The target is a two-component system response regulator from Burkholderiales.

Target sequence: MRILYVEDNCELREAMGMLLESDERQVTVCATAEEALQHDAREPFDLVITDVTLPGMTGTDLARCLLGKHPARWLVLCSGYQFAQEGATALGPNVRALLKPFDMDELEMLLDEVEAGLQATRLS

Starting nanobody, numbered sequentially along the chain: QLQLVESGGGLVQAGGSMRLSCAASGSIEGDIMGWHRQAPGKQRELVAAILSERSGYDDSVKGRFTISRDNTKNTVYLQMNSLKVEDTAVYYCARYILTAPPEVYWGQGTQVTVSS

Predicted complex (target, then binder):
Amino acid sequence: MRILYVEDNCELREAMGMLLESDERQVTVCATAEEALQHDAREPFDLVITDVTLPGMTGTDLARCLLGKHPARWLVLCSGYQFAQEGATALGPNVRALLKPFDMDELEMLLDEVEAGLQATRLS
Amino acid sequence: QLQLVESGGGLVQAGGSMRLSCAASGSIEGDIMGWHRQAPGKQRELVAAILSERSGYDDSVKGRFTISRDNTKNTVYLQMNSLKVEDTAVYYCARYILTAPPEVYWGQGTQVTVSS
């Protein structure tokens, strides 16, 4: 599973990138939504995880751009405020919200859901 | 206000082992904790990170270093085995708070020197 992680804080970006990586997960990190668009245009990711609050273009704006190209794209929007579940799923069928601070069980459940969804798409 | 204090550094021969400790002045449960290092004349680099039961490592230390935590003591550990001269650095503990905006707190560092 190819994951793009978008976070403007350098130290957190590196730490989360390291924590997300596994034999089953290849993680690319970047600091801005603009960089994320460039990375995805070169080769689309299976999952994009982004903070909503970013310098310049927001994570929500990034999500809209990515969904314009791939409407069924898996996206996780990380927010410090309760993001309404209807707001996230209104952007696309495979958009999820993750409230900060989150625990590892919550993150692992979302990653398992994405994996299952990707496998189901291959079999259908 | 949160303080991080590293200890356990010192001089060790190549091939040896050392355990670093990072004591926090408050609860670290639910936070990402990490170890960074900075060798003379080099940029600071992330060595290992831990969140809950998940840990990750830089490729240069995989299989040799182990990060762990004890939430009852508010302490994070870095067990370093099979030490190499290139592991010589000041090691810094870091705490990452997953808020909006995120915050990162640093310890003062502990020197590790690996001699051949």

All structures and binding effects here are computed rather than measured, so they may be mistaken.

## Step 1: A49R

With A49R in the binder's CDR2, predicted affinity falls sharply. The original alanine rests against A15 and L19 on a target helix, whereas the arginine variant cannot be placed on the target with confidence. A long, charged side chain probably has no room in a nonpolar spot that suits a methyl group. A49 stays.

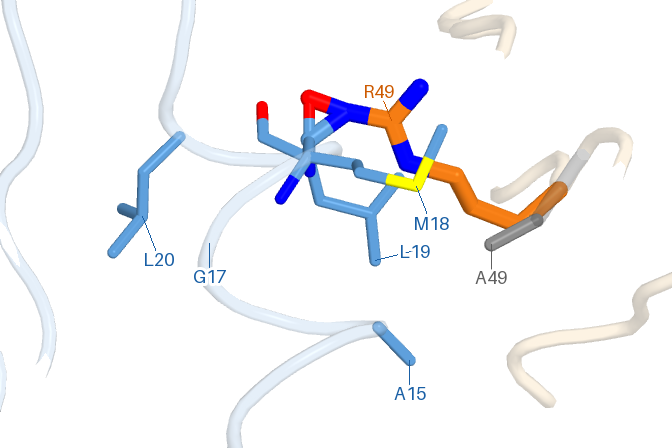
A49R, with the old side chain in gray, the new one in orange, and target residues including A15, M18 and L19 in blue. In every panel, a dashed line is a polar contact in that particular model; only those that persist from model to model count as bonds in the text.

## Step 2: G56Y

G56Y, also in CDR2, makes a far poorer predicted binder. The glycine only grazes the target's M18 and L19, and with tyrosine there is no reliable model of the complex. The ring may be too bulky to fit beside the helix, so the starting design stands.

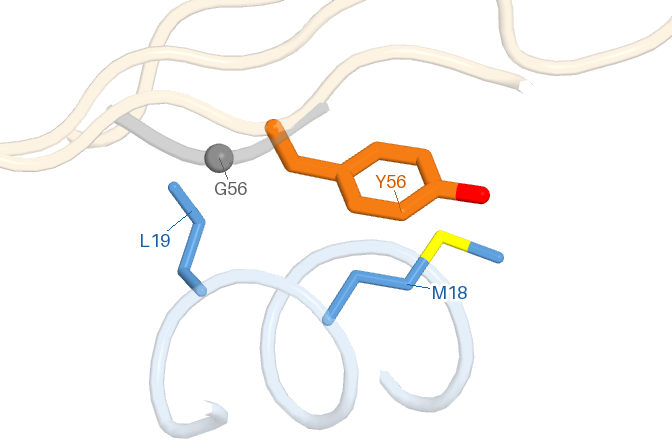
G56Y beside the target's M18 and L19.

## Step 3: S52R

The CDR2 substitution S52R leaves predicted binding essentially unchanged. Serine lies against the target's M104, while arginine forms a salt bridge with neighbouring D103 instead. The binder's R54 also loses its contact with M104. The new charge pair may simply offset the lost packing, and the substitution is not kept.

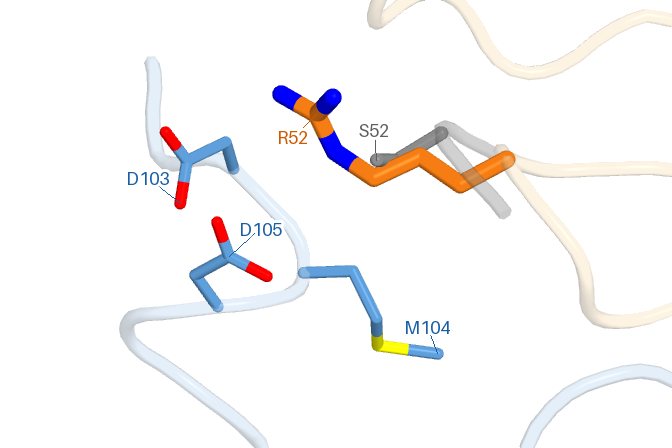
S52R with the target's D103, M104 and D105.

## Step 4: L51F

With L51F in CDR2, predicted affinity rises. Leucine reaches only the target's M104, but phenylalanine also meets L19, F102 and D103. The larger ring appears to bridge a mostly hydrophobic patch, which evidently outweighs a lost contact between the binder's I32 and the target's M16. This becomes the best design so far.

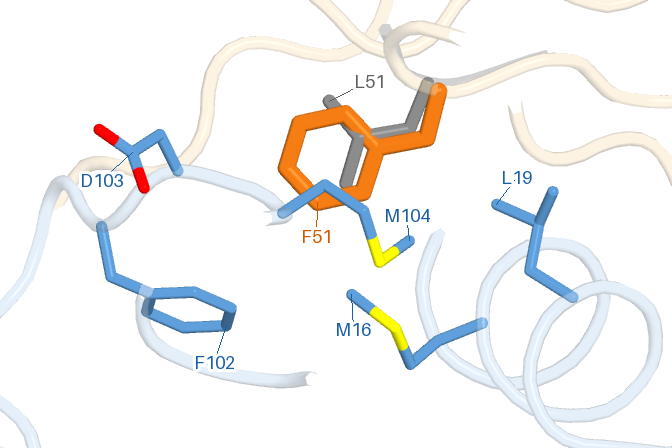
L51F among the target's M16, L19, F102, D103 and M104.

## Step 5: I50W and F51I

Combining I50W and F51I in CDR2 is predicted to be very harmful. Isoleucine at 51 holds on to the target's L19 and M104 but gives up F102 and D103, and the binder's S52 slips off M104. Tryptophan at 50 adds bulk while only brushing the target's L19, as isoleucine did. Either substitution could be responsible, and both are dropped.

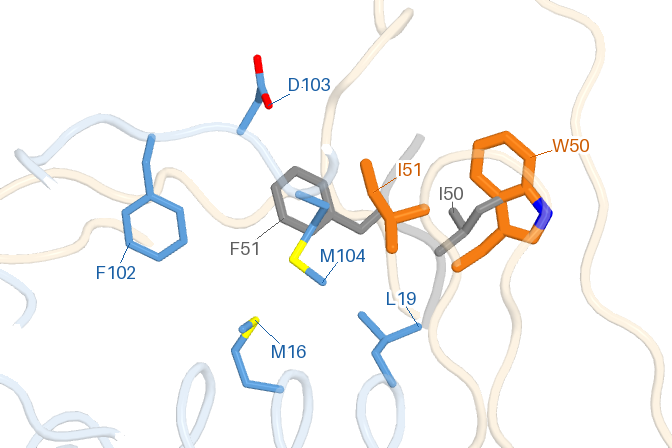
F51I and I50W, with target residues including L19, F102 and M104.

## Step 6: F51W, I97L and T99R

F51W, together with I97L and T99R in CDR3, gives a better predicted binder. Tryptophan retains the phenylalanine's partners and extends to the target's M16 and L107. The binder's L98 now meets M16 as well.

Position 97 has no lasting contact with the target before or after, and position 99 only skims its K100. Fuller coverage of the hydrophobic patch by the indole ring is therefore a plausible explanation, though this step does not isolate it. All three substitutions are carried forward.

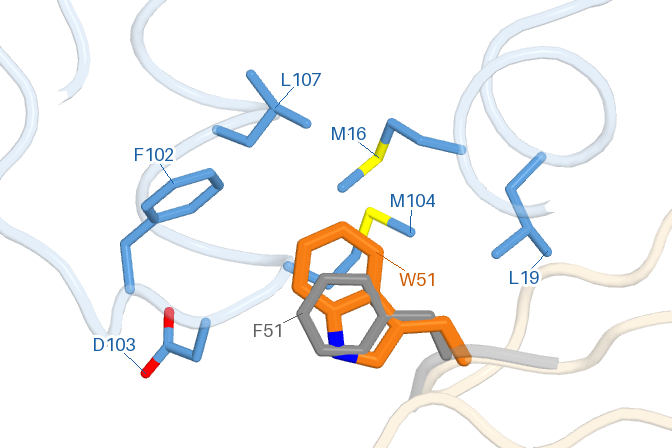
F51W among the target's M16, L19, F102, D103, M104 and L107.

## Step 7: W51L, S52G and R99G

When W51L, S52G and R99G are made together, predicted binding is reduced. Position 51 is left touching only the target's M104, and glycine at 52 makes no steady contact. The binder's I32 replaces its L98 against the target's M16, while G99 gains a backbone hydrogen bond to the target's K100. Lost packing may explain the decline, but the added flexibility of glycine could also contribute. The step 6 design remains the best so far.

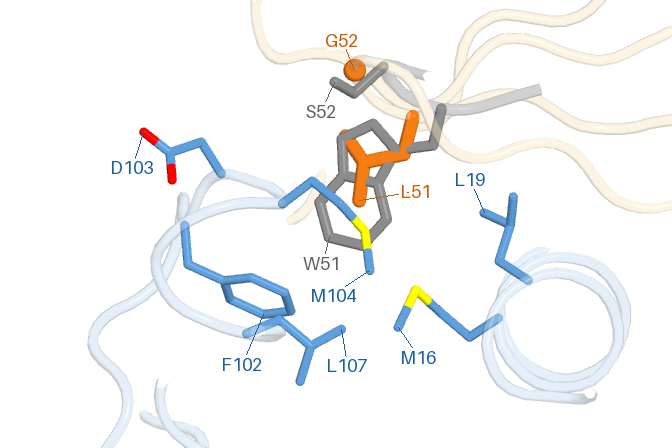
W51L and S52G, with target residues including M16, F102 and M104.

## Step 8: G56N and Y96I

Pairing G56N in CDR2 with Y96I in CDR3 improves predicted binding. Where glycine hardly reached the target, asparagine rests on M18 and hydrogen-bonds to the backbone of M18 and E21. A compact amide seems to suit this site in a way that the tyrosine of step 2 does not.

Isoleucine at 96 keeps contact with the target's E11 and L12 but loses A15. The new hydrogen bonds are an appealing explanation, although the effects of the two substitutions cannot be separated. Both join the best design so far.

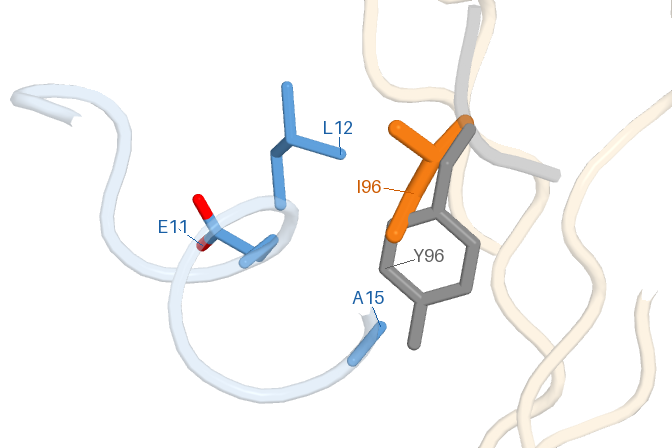
Y96I beside the target's E11, L12 and A15.

## Step 9: E53D

E53D in CDR2 is predicted to be harmless, with no gain either. Glutamate makes only glancing contact with the target's M104, and the shorter aspartate has no steady partner. The charge is preserved and there seems to be little to lose. E53 is retained.

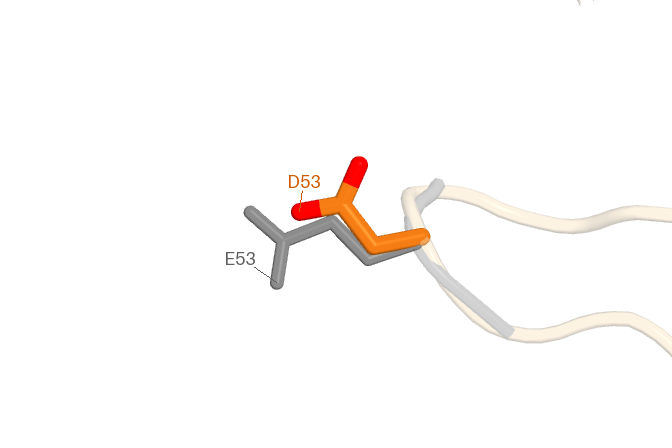
E53D, with no target residue near enough to be drawn.

## Step 10: W51L, S52G and E53G

After W51L, S52G and E53G, predicted affinity stays about level. Leucine again touches only the target's M104, and neither glycine engages the target. The binder's L98 shifts from the target's M16 and F102 to P101.

The contacts do not explain why so much lost packing is tolerated here, when step 7 shares two of these substitutions and fares worse. The value of W51 may depend on the surrounding sequence. The step 8 design is kept.

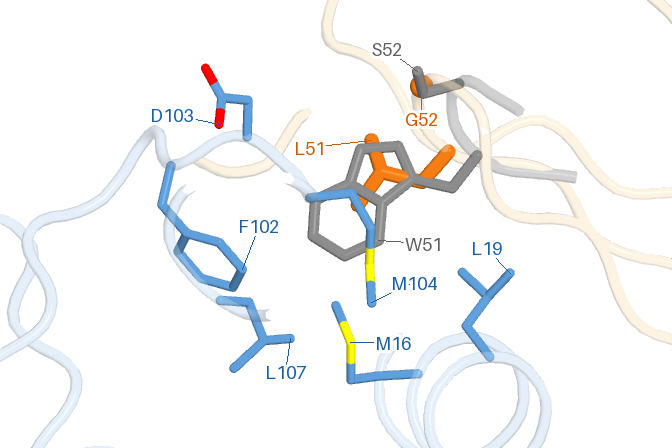
W51L and S52G near the target's L19, F102, M104 and L107.

## Step 11: D58P, L98V and R99L

D58P in CDR2, with L98V and R99L in CDR3, makes no real difference to predicted binding. Proline settles against the target's M18, which aspartate scarcely reached. Valine at 98 keeps the target's F102 but exchanges L12 and M16 for K100. Leucine at 99 adds packing with the target's P101 and a backbone hydrogen bond to K100. Gains on this target loop may balance losses on the helix, and none of the three is adopted.

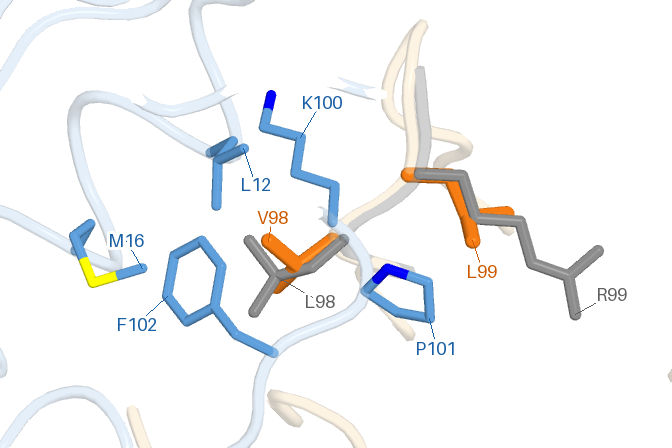
L98V and R99L with the target's L12, M16, K100, P101 and F102.

## Step 12: S52D, R54G and I96L

The combination of S52D, R54G and I96L is a much poorer predicted binder. R54 lies against the target's L19 and M104, hydrogen-bonds to the L19 backbone and forms a salt bridge with E108, albeit near the like-charged R25. Glycine offers none of these interactions.

Aspartate at 52 also loses the target's M104. The disruption spreads, with the binder's A49 leaving L19 and its W51 leaving M16 and F102. Leucine at 96 keeps the same partners as isoleucine. Removing the arginine is a likely cause, but it is not tested alone. All three substitutions are discarded.

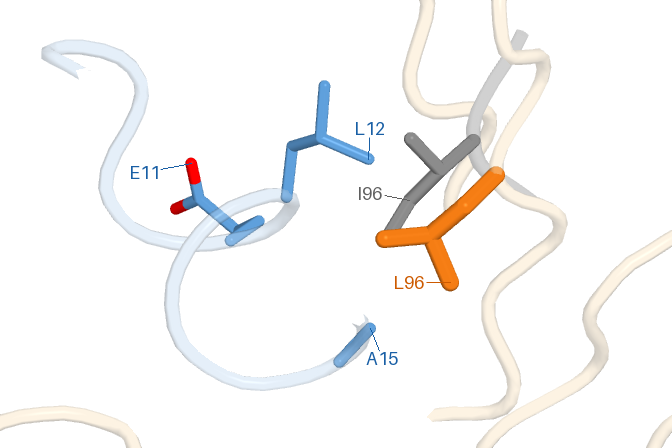
I96L beside the target's E11, L12 and A15.

## Step 13: I32P, D58G and I96L

With I32P in CDR1, plus D58G and I96L, predicted affinity falls. Proline loses most of the contact that isoleucine makes with the target's L19. Position 58 remains at the fringe of the target's M18, and leucine at 96 adds A15 to its partners. Lost packing or backbone strain from the proline could account for the result, though the other substitutions may share in it. The best design so far is unchanged.

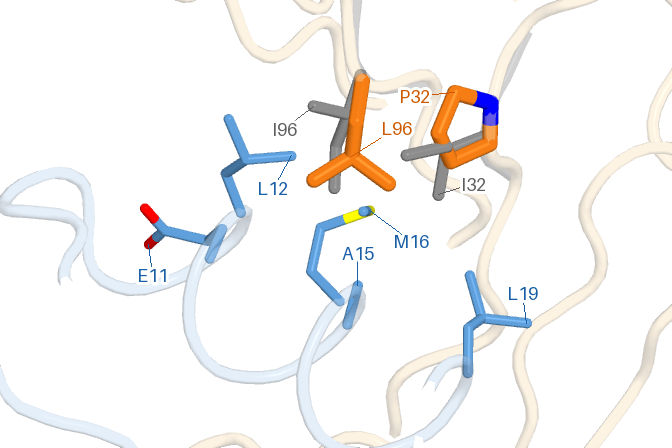
I96L and I32P with the target's E11, L12, A15, M16 and L19.

## Step 14: I32L and R99H

I32L and R99H together are predicted to be neutral. Leucine keeps the target's L19 and adds A15, and histidine leans on the target's P101, where arginine only skimmed K100. Meanwhile, the binder's L98 loses the target's M16. Position 32 appears to accept a similar aliphatic side chain, but the pair is not carried forward.

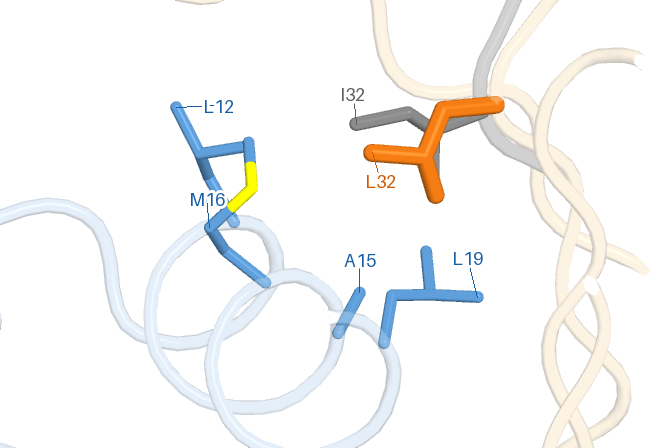
I32L near the target's L12, A15, M16 and L19.

## Step 15: Y57G

Y57G in CDR2 leaves predicted affinity about where it was. Tyrosine and glycine alike make only marginal contact with the target's M18, which suggests that the ring contributes little to the interface despite its size. Y57 stays.

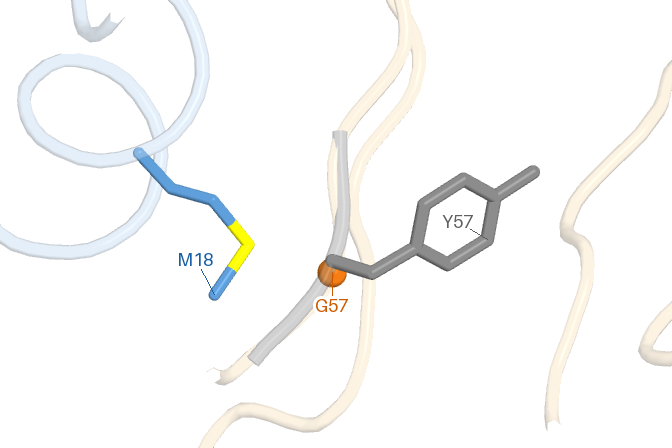
Y57G beside the target's M18.

## Step 16: S52G

With S52G alone, predicted binding is practically unchanged. Serine's contact with the target's M104 fades to a light touch, apparently at little cost. This suggests that S52G by itself does not explain the decline in step 7. The serine is retained.

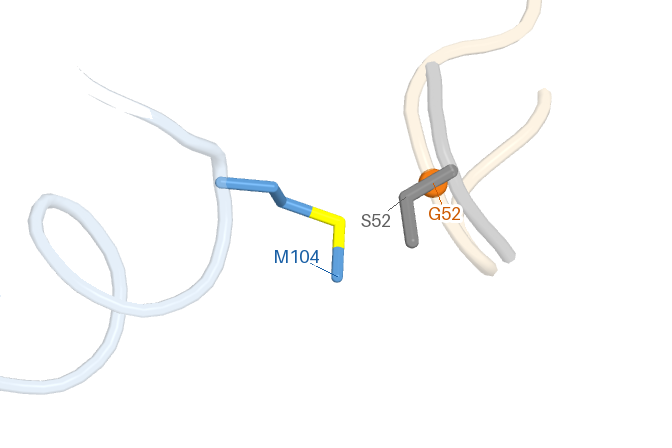
S52G next to the target's M104.

## Step 17: D58R and V104I

D58R in CDR2 and V104I in CDR3 yield a comparable predicted binder. Position 58 stays on the margin of the target's M18 despite the reversed charge. Isoleucine at the binder's position 104 keeps valine's contact with the target's E11 and adds N9, seemingly too small an addition to matter. Neither is kept.

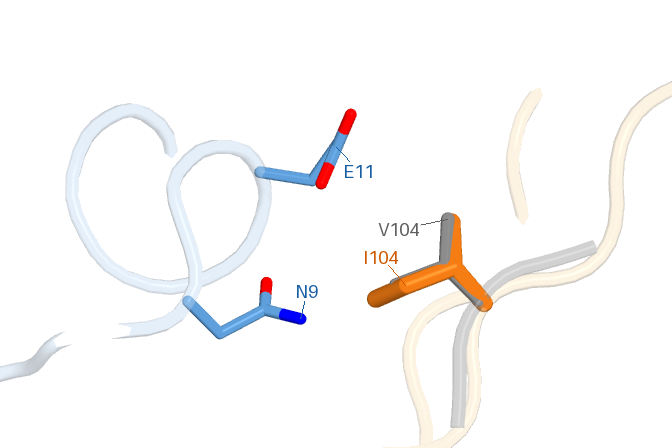
The binder's V104I with the target's N9 and E11.

## The resulting design

The best design overall comes from step 8. It differs from the start by L51W, G56N, Y96I, I97L and T99R, and it is a far better predicted binder with a confidently modelled interface.

Final sequence: QLQLVESGGGLVQAGGSMRLSCAASGSIEGDIMGWHRQAPGKQRELVAAIWSERSNYDDSVKGRFTISRDNTKNTVYLQMNSLKVEDTAVYYCARILLRAPPEVYWGQGTQVTVSS

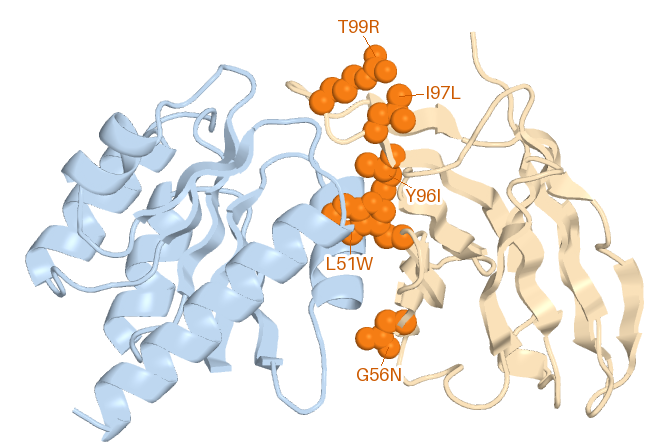
The final complex, with the target in pale blue, the binder in pale orange, and side chains that differ from the start as orange spheres.

## What this target wants

The predictions favor hydrophobic coverage of the target's L12, M16, L19, F102 and M104. A large aromatic residue at binder position 51 spans much of this surface, with tryptophan reaching furthest, although leucine does about as well in one combination. Aliphatic side chains at binder positions 32, 96 and 98 extend the packing, while the binder's L46, P102, V104 and W106 line the target from N9 to M18.

Around that core, the favored design has polar side chains with specific partners. Its N56 bonds to the target's backbone, and its R54 reaches both the backbone and E108. The evidence for each comes from combined substitutions.

The predictions argue for keeping binder position 49 small and against tyrosine at 56. They also disfavor the combinations that remove R54, put proline at 32, or pair I50W with F51I. Binder positions 52, 53, 57 and 58 each tolerate some change, but show no predicted gain from it.